# Mutating an antibody Fv against FliS

The target is the flagellar export chaperone FliS from Nocardioidaceae.

Target sequence: MNALTAHAAYQSNAVSTASPARLLVMLLERLVLDVERGRGAQQLGDWESAHKHLIHAQDIVLELESSLQVDKMQGGAELAALYAFLRNQLVQANIRRDPQLSTEALGLAQQMCDTWREAAMAAAIQ

Starting Fv, numbered sequentially along each chain: VH: QVQLQESGPGLVKPSQTLSLTCSFSGFSLSFPFMGVGWIRQPSGKGLEWLAYIRPYDIKRYNPSLKSRLTISKDTSKNQVSLKITSVTAADTAVYFCARSFSFPIDYWGQGTLVTVSS VL: DIQMTQSTSSLSASVGDRVTITCRASQRIFSILAWYQQKPGKAVKLLIYYASILQSGVPSRFSGSGSGTDYTLTISSLQQEDFATYFCQQSSFKTLTFGQGTKLEIK

Folding the sequences together gives this model.
């Protein structure tokens, strides 16, 4: 009830009404969408569109990396390594124009998104 | 530094419930990508994942054993427990407690032998 | 459910050899694959995760590669301490499965 009402009041500024876990999930959902669109563009030979989507995906991963406070959380170094690995996969998928590398990156991005989404849903029930 | 230590009964009679406890230090089970779980290894055989638990009581079980397994945590004590009901000789194994982060199992306990014997 | 197959259960090699251990998944696992080393009397040790990332403290002679369904662990110059059993492992979102292991023995 409160979360739904707050979202409605601040739709032009989603940050003001969402929990930190929900904001992270929304960012990861956008990452998944970008990789899907980038791969789709690669499959159509639309290299300009593929580049735009995959660069935006890389920017999202950089935001996740730069906002991570590795010294203030358990497993921060491991998570930073995962983000760096995913970002490199997206770089290679884009440079090589390779939809199979995009498929690998998409699988990893989706697993990360599902993990956070599951945690956010579980926290909301409690 | 991360440490995990298994505690178990050593010997359990067939048809009883096997209870195992993992006590861990050097981290807390509070970050959503972090999980603590159980893997077992019968003598001379491979590794079999049993279950893991993450924050907010998110639980996963090996589907072939799910009806016999219960995993739980006590966050205030940094402990994770596993129960296996209706044990048989096939449950004789070394039981490992382990930490996962996102997916890889980066820290393992030394293991505790449990023998199911009549 | 995803099955992991290590087709070789035992492999003989000499110190200094280049050794390759293979692992095949029953379906695509998106490079979500880890390699572990197990020695008698020692804790199981993570070597490689996400198919190719070397765990901190693991010697650089270990490397991992592969994608899709086919993955390999390579030891570029085998050392005496590398004789052990090696397991691959995948994680889907909900389940974890291990290969059956490859025992690396002195030739």
């Amino acid at each position: 009830m409160n979360a739904l009402t707050a979202h409605a009041a601040y739709q032009s500024n989603a940050v003001s009404t969402a929990s930190p876990a929900r904001l992270l999930v929304m960012l990861l959902e956008r990452l998944v969408l970008d990789v899907e669109r980038g791969r789709g563009a690669q499959q159509l030979g639309d290299w300009e569109s593929a580049h735009k989507h995959l660069i935006h995906a890389q920017d999202i991963v950089l935001e996740l990396e730069s906002s991570l406070q590795v010294d203030k959380m358990q497993g921060g170094a491991e998570l930073a390594a995962l983000y760096a690995f995913l970002r490199n996969q997206l770089v290679q998928a884009n440079i090589r124009r390779d939809p199979q590398l995009s498929t690998e990156a998409l699988g990893l991005a989706q697993q990360m998104c599902d993990t956070w989404r599951e945690a956010a849903m579980a926290a909301a029930i409690q | 530094q991360v440490q995990l230590q298994e505690s178990g009964p050593g010997l359990v009679k067939p048809s009883q419930t096997l209870s195992l406890t993992c006590s861990f230090s050097g981290f807390s089970l509070s970050f959503p990508f972090m999980g603590v779980g159980w893997i077992r290894q019968p003598s001379g055989k491979g590794l079999e994942w049993l279950a893991y638990i993450r924050p907010y009581d998110i639980k996963r079980y090996n589907p072939s054993l799910k009806s016999r397994l219960t995993i739980s945590k006590d966050t205030s004590k940094n402990q994770v427990s596993l129960k296996i009901t209706s044990v048989t000789a096939a449950d004789t194994a070394v039981y490992f407690c382990a930490r996962s982060f996102s997916f890889p199992i980066d820290y393992w306990g030394q293991g505790t032998l449990v023998t199911v014997s009549s | 459910d995803i099955q992991m197959t290590q087709s070789t259960s035992s492999l003989s090699a000499s110190v200094g050899d280049r050794v390759t251990i293979t692992c095949r998944a029953s379906q695509r696992i998106f490079s979500i694959l880890a390699w572990y080393q197990q020695k008698p009397g020692k804790a199981v040790k993570l070597l490689i995760y996400y198919a190719s990332i070397l765990q901190s403290g693991v010697p650089s002679r270990f490397s991992g590669s592969g994608s899709g369904t086919d993955y390999t662990l390579t030891i570029s110059s085998l050392q005496q301490e590398d004789f052990a059993t090696y397991f691959c492992q995948q994680s889907s979102f909900k389940t974890l499965t291990f290969g059956q292991g490859t025992k690396l023995e002195i030739k």

All structures and binding changes here are computational predictions, not experimental observations.

## Round 1

Problem: What do heavy F27->H, heavy F101->Q and light I53->W do together?

Solution: Predicted affinity is far lower. Originally, heavy F27 rests on target Q74, heavy F101 on target G75, E78 and L79, and light I53 on target F85. The mutant cannot be placed reliably, so its contacts are unknown, and no single mutation can be blamed.

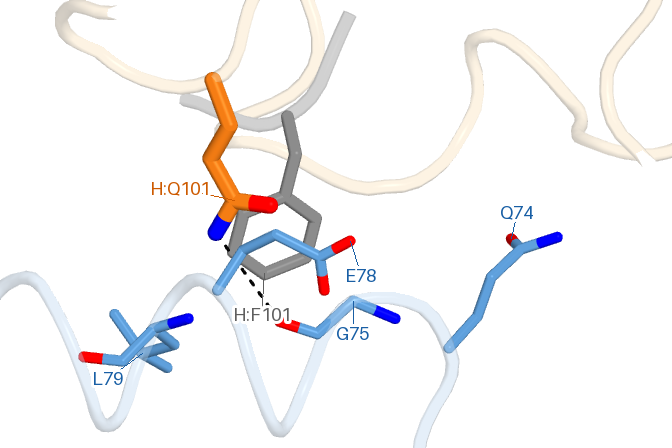
Heavy F101->Q near target Q74, G75, E78 and L79, with the old side chain gray, the new one orange and target residues blue. Throughout, dashed lines are the polar contacts of just the one model drawn; the text follows the consensus of the predictions, so the two can differ.

## Round 2

Problem: Does light S92->Y in CDR-L3 matter?

Solution: Predicted affinity is about the same. Like serine, tyrosine only grazes target Q111, while neighboring light F93 loses its packing on target D114 and E118.

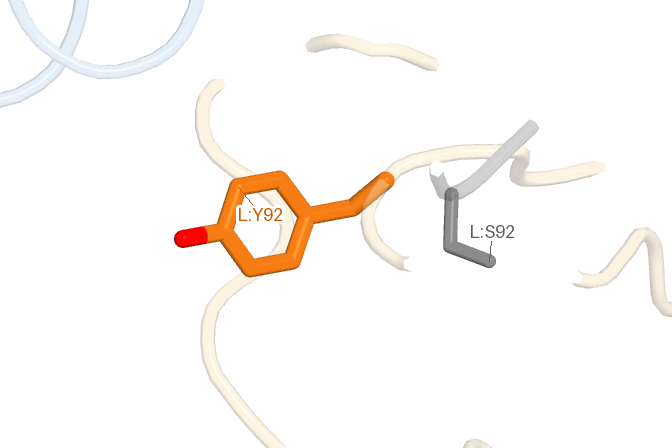
Light S92->Y, with no target residue close enough to draw.

## Round 3

Problem: How does light S52->N in CDR-L2 fare?

Solution: It is expected to hurt. Serine brushes target F85, whereas asparagine finds no stable partner. Distant contacts also shift, with heavy F27 and M34 leaving target Q74, but the cause of the decline is unclear.

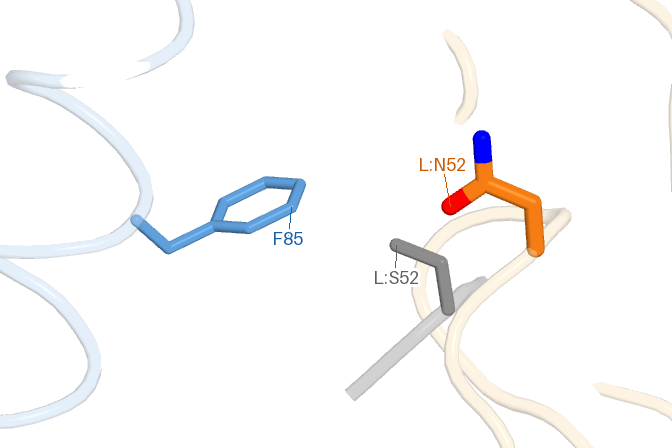
Light S52->N beside target F85.

## Round 4

Problem: What follows from light F30->Y in CDR-L1?

Solution: The predicted effect is neutral. Either ring lies against target T103 and G107, so the added hydroxyl appears to contribute little.

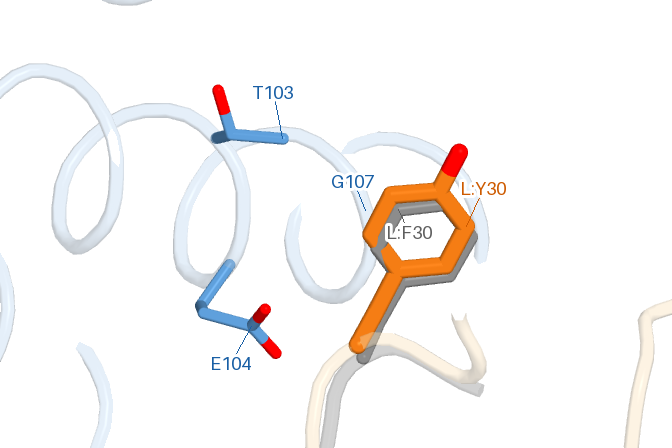
Light F30->Y with target T103, E104 and G107.

## Round 5

Problem: What about combining heavy G26->K, light S92->R and light F93->W?

Solution: Predicted affinity hardly moves, so the starting design remains the parent sequence. The lysine and arginine give up faint contacts with target Q74 and Q111 and find no steady replacements. The ring at light 93 trades target D114 and E118 for Q110.

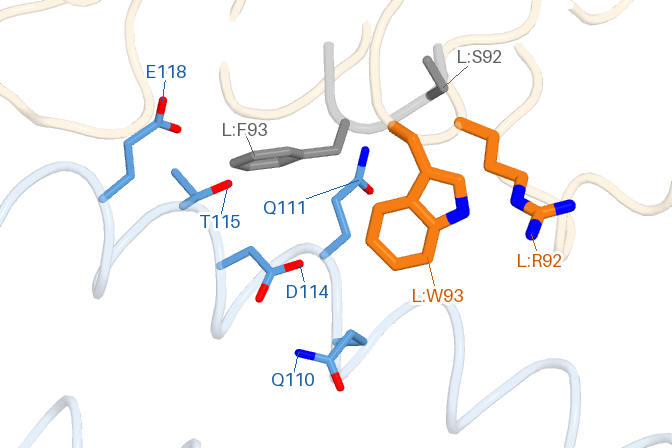
Light F93->W and S92->R near target Q110, Q111, D114 and E118.

## Round 6

Problem: What happens when light F93->G removes a CDR-L3 side chain?

Solution: This is expected to enhance affinity, and it enters the parent sequence. Phenylalanine lies against target D114 and E118, while glycine makes no lasting contact. A nonpolar ring may suit that acidic patch poorly, or glycine may let the loop settle more comfortably.

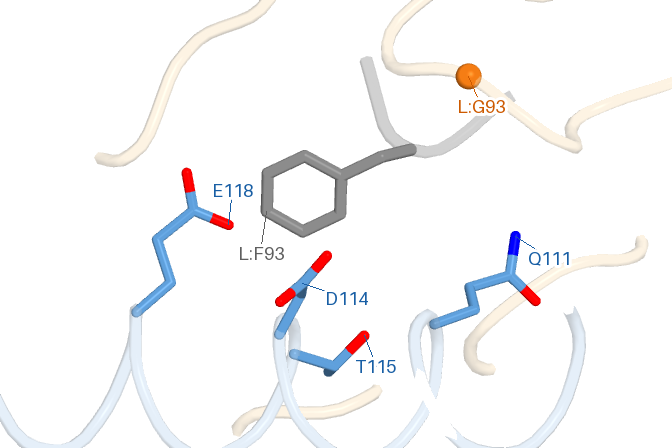
Light F93->G near target Q111, D114, T115 and E118.

## Round 7

Problem: How do heavy R60->H, light F30->Y and light S92->Y perform together?

Solution: Predicted affinity is higher, and all three are carried forward. In CDR-H2, heavy 60 exchanges its salt bridge with target E118 for a glancing contact. The light 30 ring adds target E104 to its packing, and light Y92 now settles against target Q111. Each tyrosine is neutral alone in the earlier parent sequence, so the credit cannot be assigned.

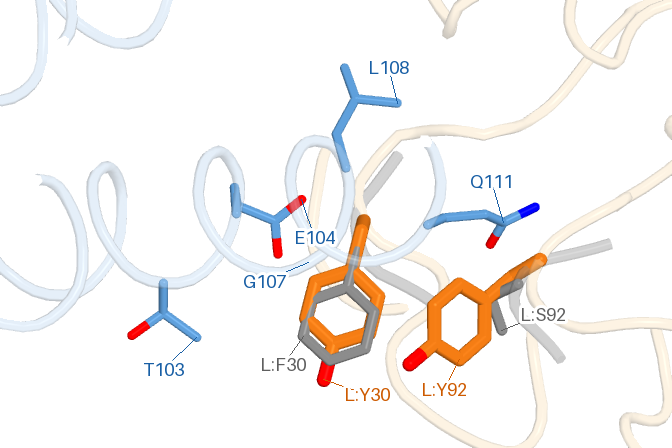
Light F30->Y and S92->Y along target T103, E104, G107 and Q111.

## Round 8

Problem: What comes of heavy S30->D in CDR-H1 with heavy F101->L and P104->R in CDR-H3?

Solution: The predicted effect is positive, and the trio joins the parent sequence. Heavy 30 goes from skimming target N13 to touching target M1 and hydrogen bonding with Q74. Leucine preserves the ring's contacts with target G75 and E78. Arginine, unlike proline, reaches target E78. Its positive charge may suit that acid, although no salt bridge appears and its contribution is not isolated.

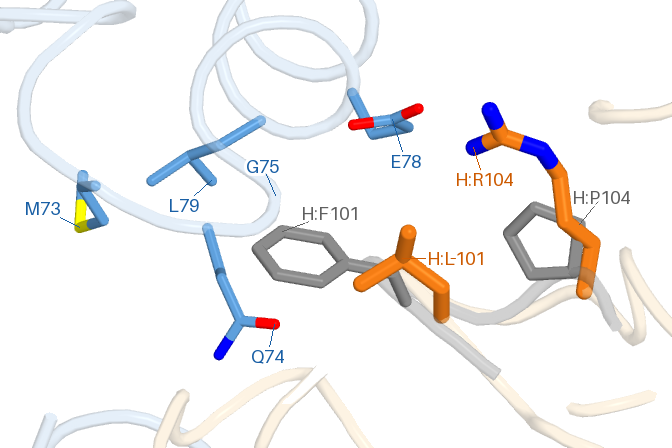
Heavy F101->L and P104->R near target G75, E78 and L79.

## Round 9

Problem: Where do light S31->N, I53->F and G93->N lead?

Solution: They are expected to reduce affinity and are dropped. Light 31 keeps touching target F85 but loses its hydrogen bonds to target E104. Light 53 still meets target F85, and light N93 gains a backbone hydrogen bond to target Q111. The lost bonds are a plausible cause, though any of the three mutations could be responsible.

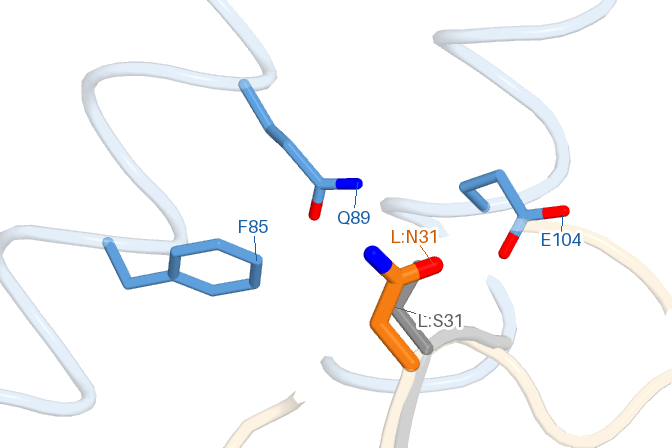
Light S31->N among target F85, Q89 and E104.

## Round 10

Problem: What does heavy S102->A in CDR-H3 change?

Solution: It is expected to help and is kept. Serine only brushes target E78 and L79, whereas alanine packs against E78. Heavy F103 also gains contact with target T115, and heavy R104 hydrogen bonds to the target E78 backbone. Removing the hydroxyl may let the loop sit more snugly.

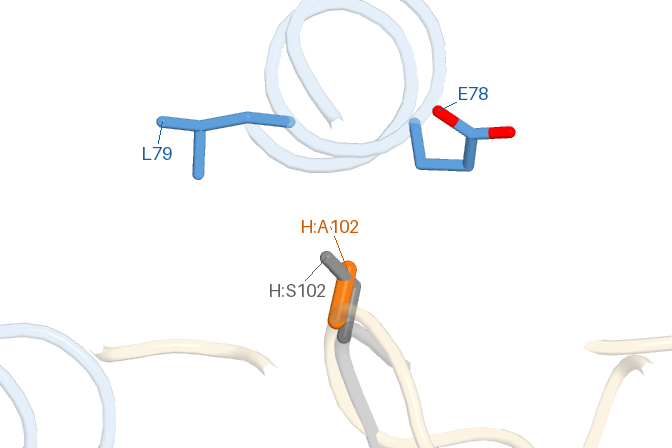
Heavy S102->A beside target E78 and L79.

## Round 11

Problem: How does light S31->Y in CDR-L1 compare with the parent sequence?

Solution: Predicted affinity is similar, so serine stays. Tyrosine replaces the hydrogen bonds to target E104 with packing there, and it both touches and hydrogen bonds to target Q89. These gains may offset the lost bonds and some lost heavy-chain contacts.

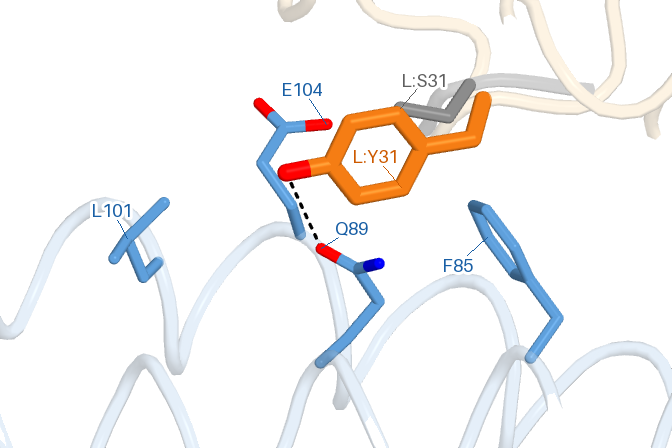
Light S31->Y with target F85, Q89 and E104.

## Round 12

Problem: What if light S31->Y comes with heavy M34->L and light I53->L?

Solution: The predicted effect is again neutral, and none is adopted. Tyrosine makes the same exchange as before. Heavy L34 still meets target Q74 and light L53 still meets target F85, suggesting that both sites tolerate similar nonpolar side chains.

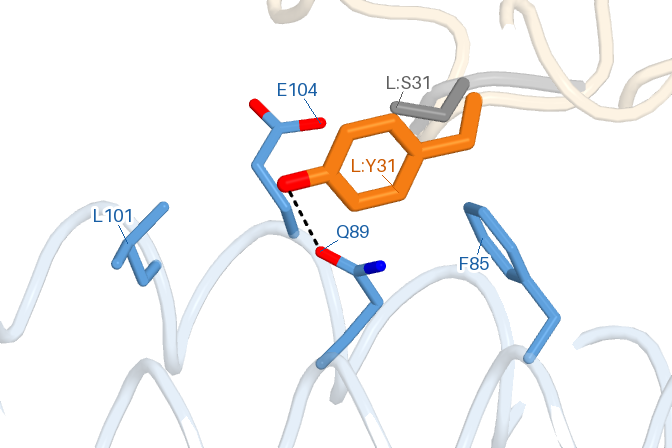
Light S31->Y near target F85, Q89, L101 and E104.

## Round 13

Problem: Does light L96->A in CDR-L3 make a difference?

Solution: Little change in affinity is expected, and leucine stays. Neither side chain holds a steady contact with the target.

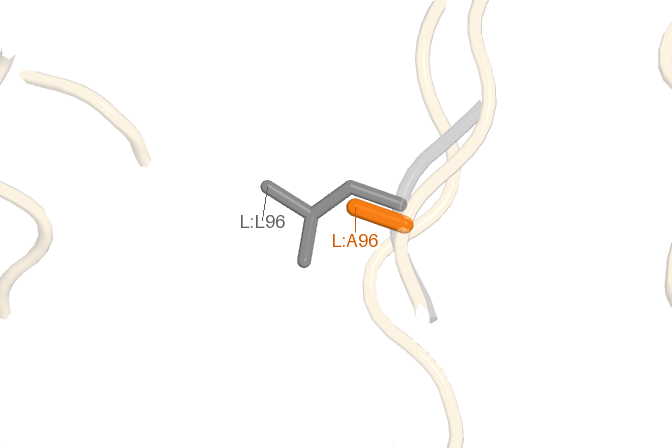
Light L96->A, with no target residue near enough to show.

## Round 14

Problem: What is the effect of light I32->Q in CDR-L1?

Solution: Predicted affinity is lower, so isoleucine remains. It packs against target L108 and Q111, which glutamine scarcely reaches. A flexible polar amide is probably a poorer partner for the target leucine. Farther away, heavy D30 and M34 lose contacts with target Q74.

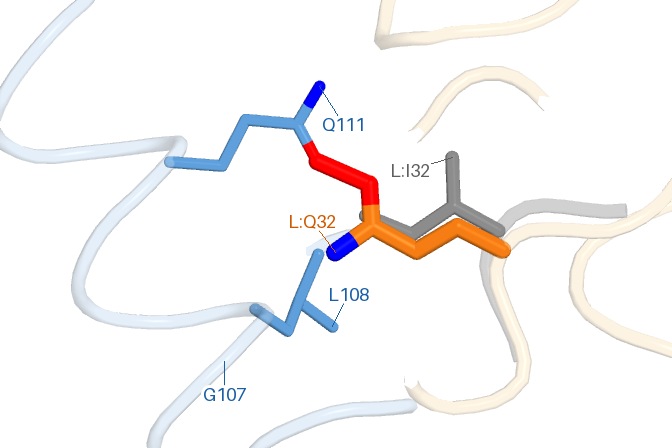
Light I32->Q facing target G107, L108 and Q111.

## Round 15

Problem: What results from heavy P32->M, heavy A102->Y and light I32->T?

Solution: The predicted effect is strongly negative, and the set is discarded. Methionine retains proline's contacts with target W116 and A119. Tyrosine spreads from target E78 onto G75, L79 and L82, while heavy F31 loses target G75, L79 and W116, perhaps because it is crowded out. Threonine loses target L108 and only grazes Q111. Either disruption could contribute.

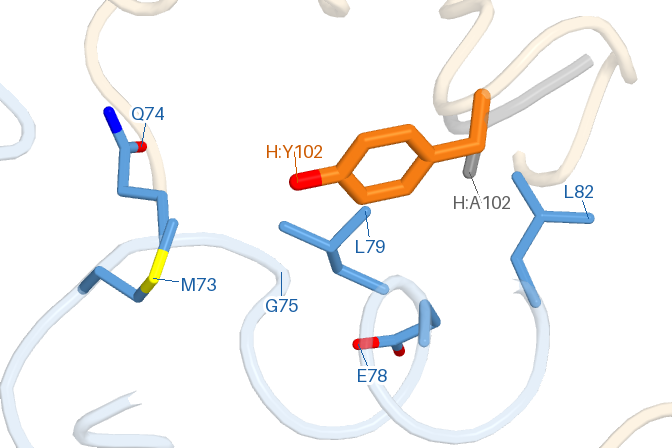
Heavy A102->Y against target G75, E78, L79 and L82.

## Round 16

Problem: How does heavy I58->V in CDR-H2 turn out?

Solution: Predicted affinity is essentially unchanged, and the parent sequence stands. The shorter valine loosens the packing on target E118, A119 and A122, suggesting that close contact from this position adds little.

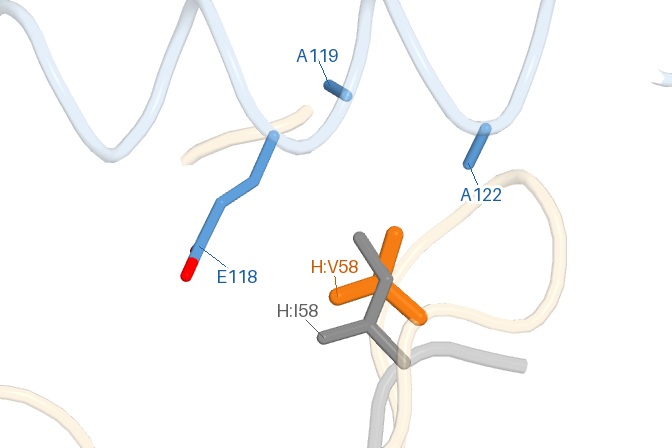
Heavy I58->V near target E118, A119 and A122.

## The resulting design and what FliS wants

The best design comes from round 10, with far higher predicted affinity than the start. It carries heavy S30->D, R60->H, F101->L, S102->A and P104->R, plus light F30->Y, S92->Y and F93->G.

Final sequence: VH: QVQLQESGPGLVKPSQTLSLTCSFSGFSLDFPFMGVGWIRQPSGKGLEWLAYIRPYDIKHYNPSLKSRLTISKDTSKNQVSLKITSVTAADTAVYFCARSLAFRIDYWGQGTLVTVSS VL: DIQMTQSTSSLSASVGDRVTITCRASQRIYSILAWYQQKPGKAVKLLIYYASILQSGVPSRFSGSGSGTDYTLTISSLQQEDFATYFCQQSYGKTLTFGQGTKLEIK

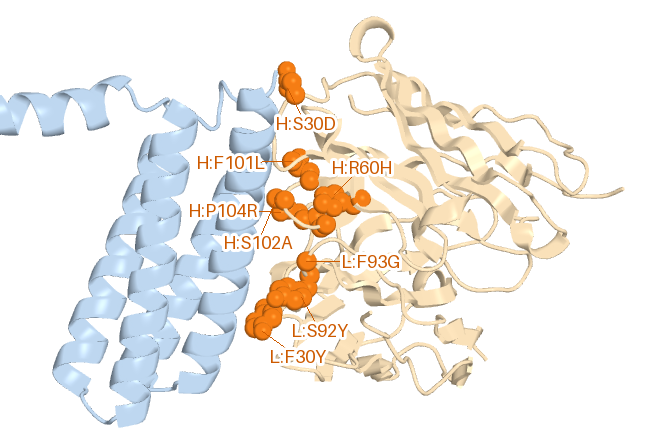
The final complex, with the target pale blue, the binder pale orange and side chains that differ from the start as orange spheres.

The predictions favor a nonpolar core against the target's helices. Heavy F31, P32, F33 and F103 together cover target L79, L82, L108, M112 and W116, while heavy Y56 and light Y50 add rings on either side. None is mutated alone, so their roles are inferred from contacts. Light I32 has more direct support as a nonpolar partner for target L108.

Polar contacts surround this core in the model. Heavy D30 hydrogen bonds to target Q74, heavy R104 meets target E78, light R28 and S31 hold target E104, and heavy R54 and light K94 form salt bridges with target E118.

The two gains traceable to single mutations both favor small residues: glycine at light 93 and alanine at heavy 102. Leucine can stand in for the ring at heavy 101, at least in combination. The predictions disfavor glutamine at light 32 and asparagine at light 52. With less certainty, since these appear only in groups, they also argue against glutamine at heavy 101, tyrosine at heavy 102, threonine at light 32, and giving up the hydrogen bonds of light 31 without a replacement.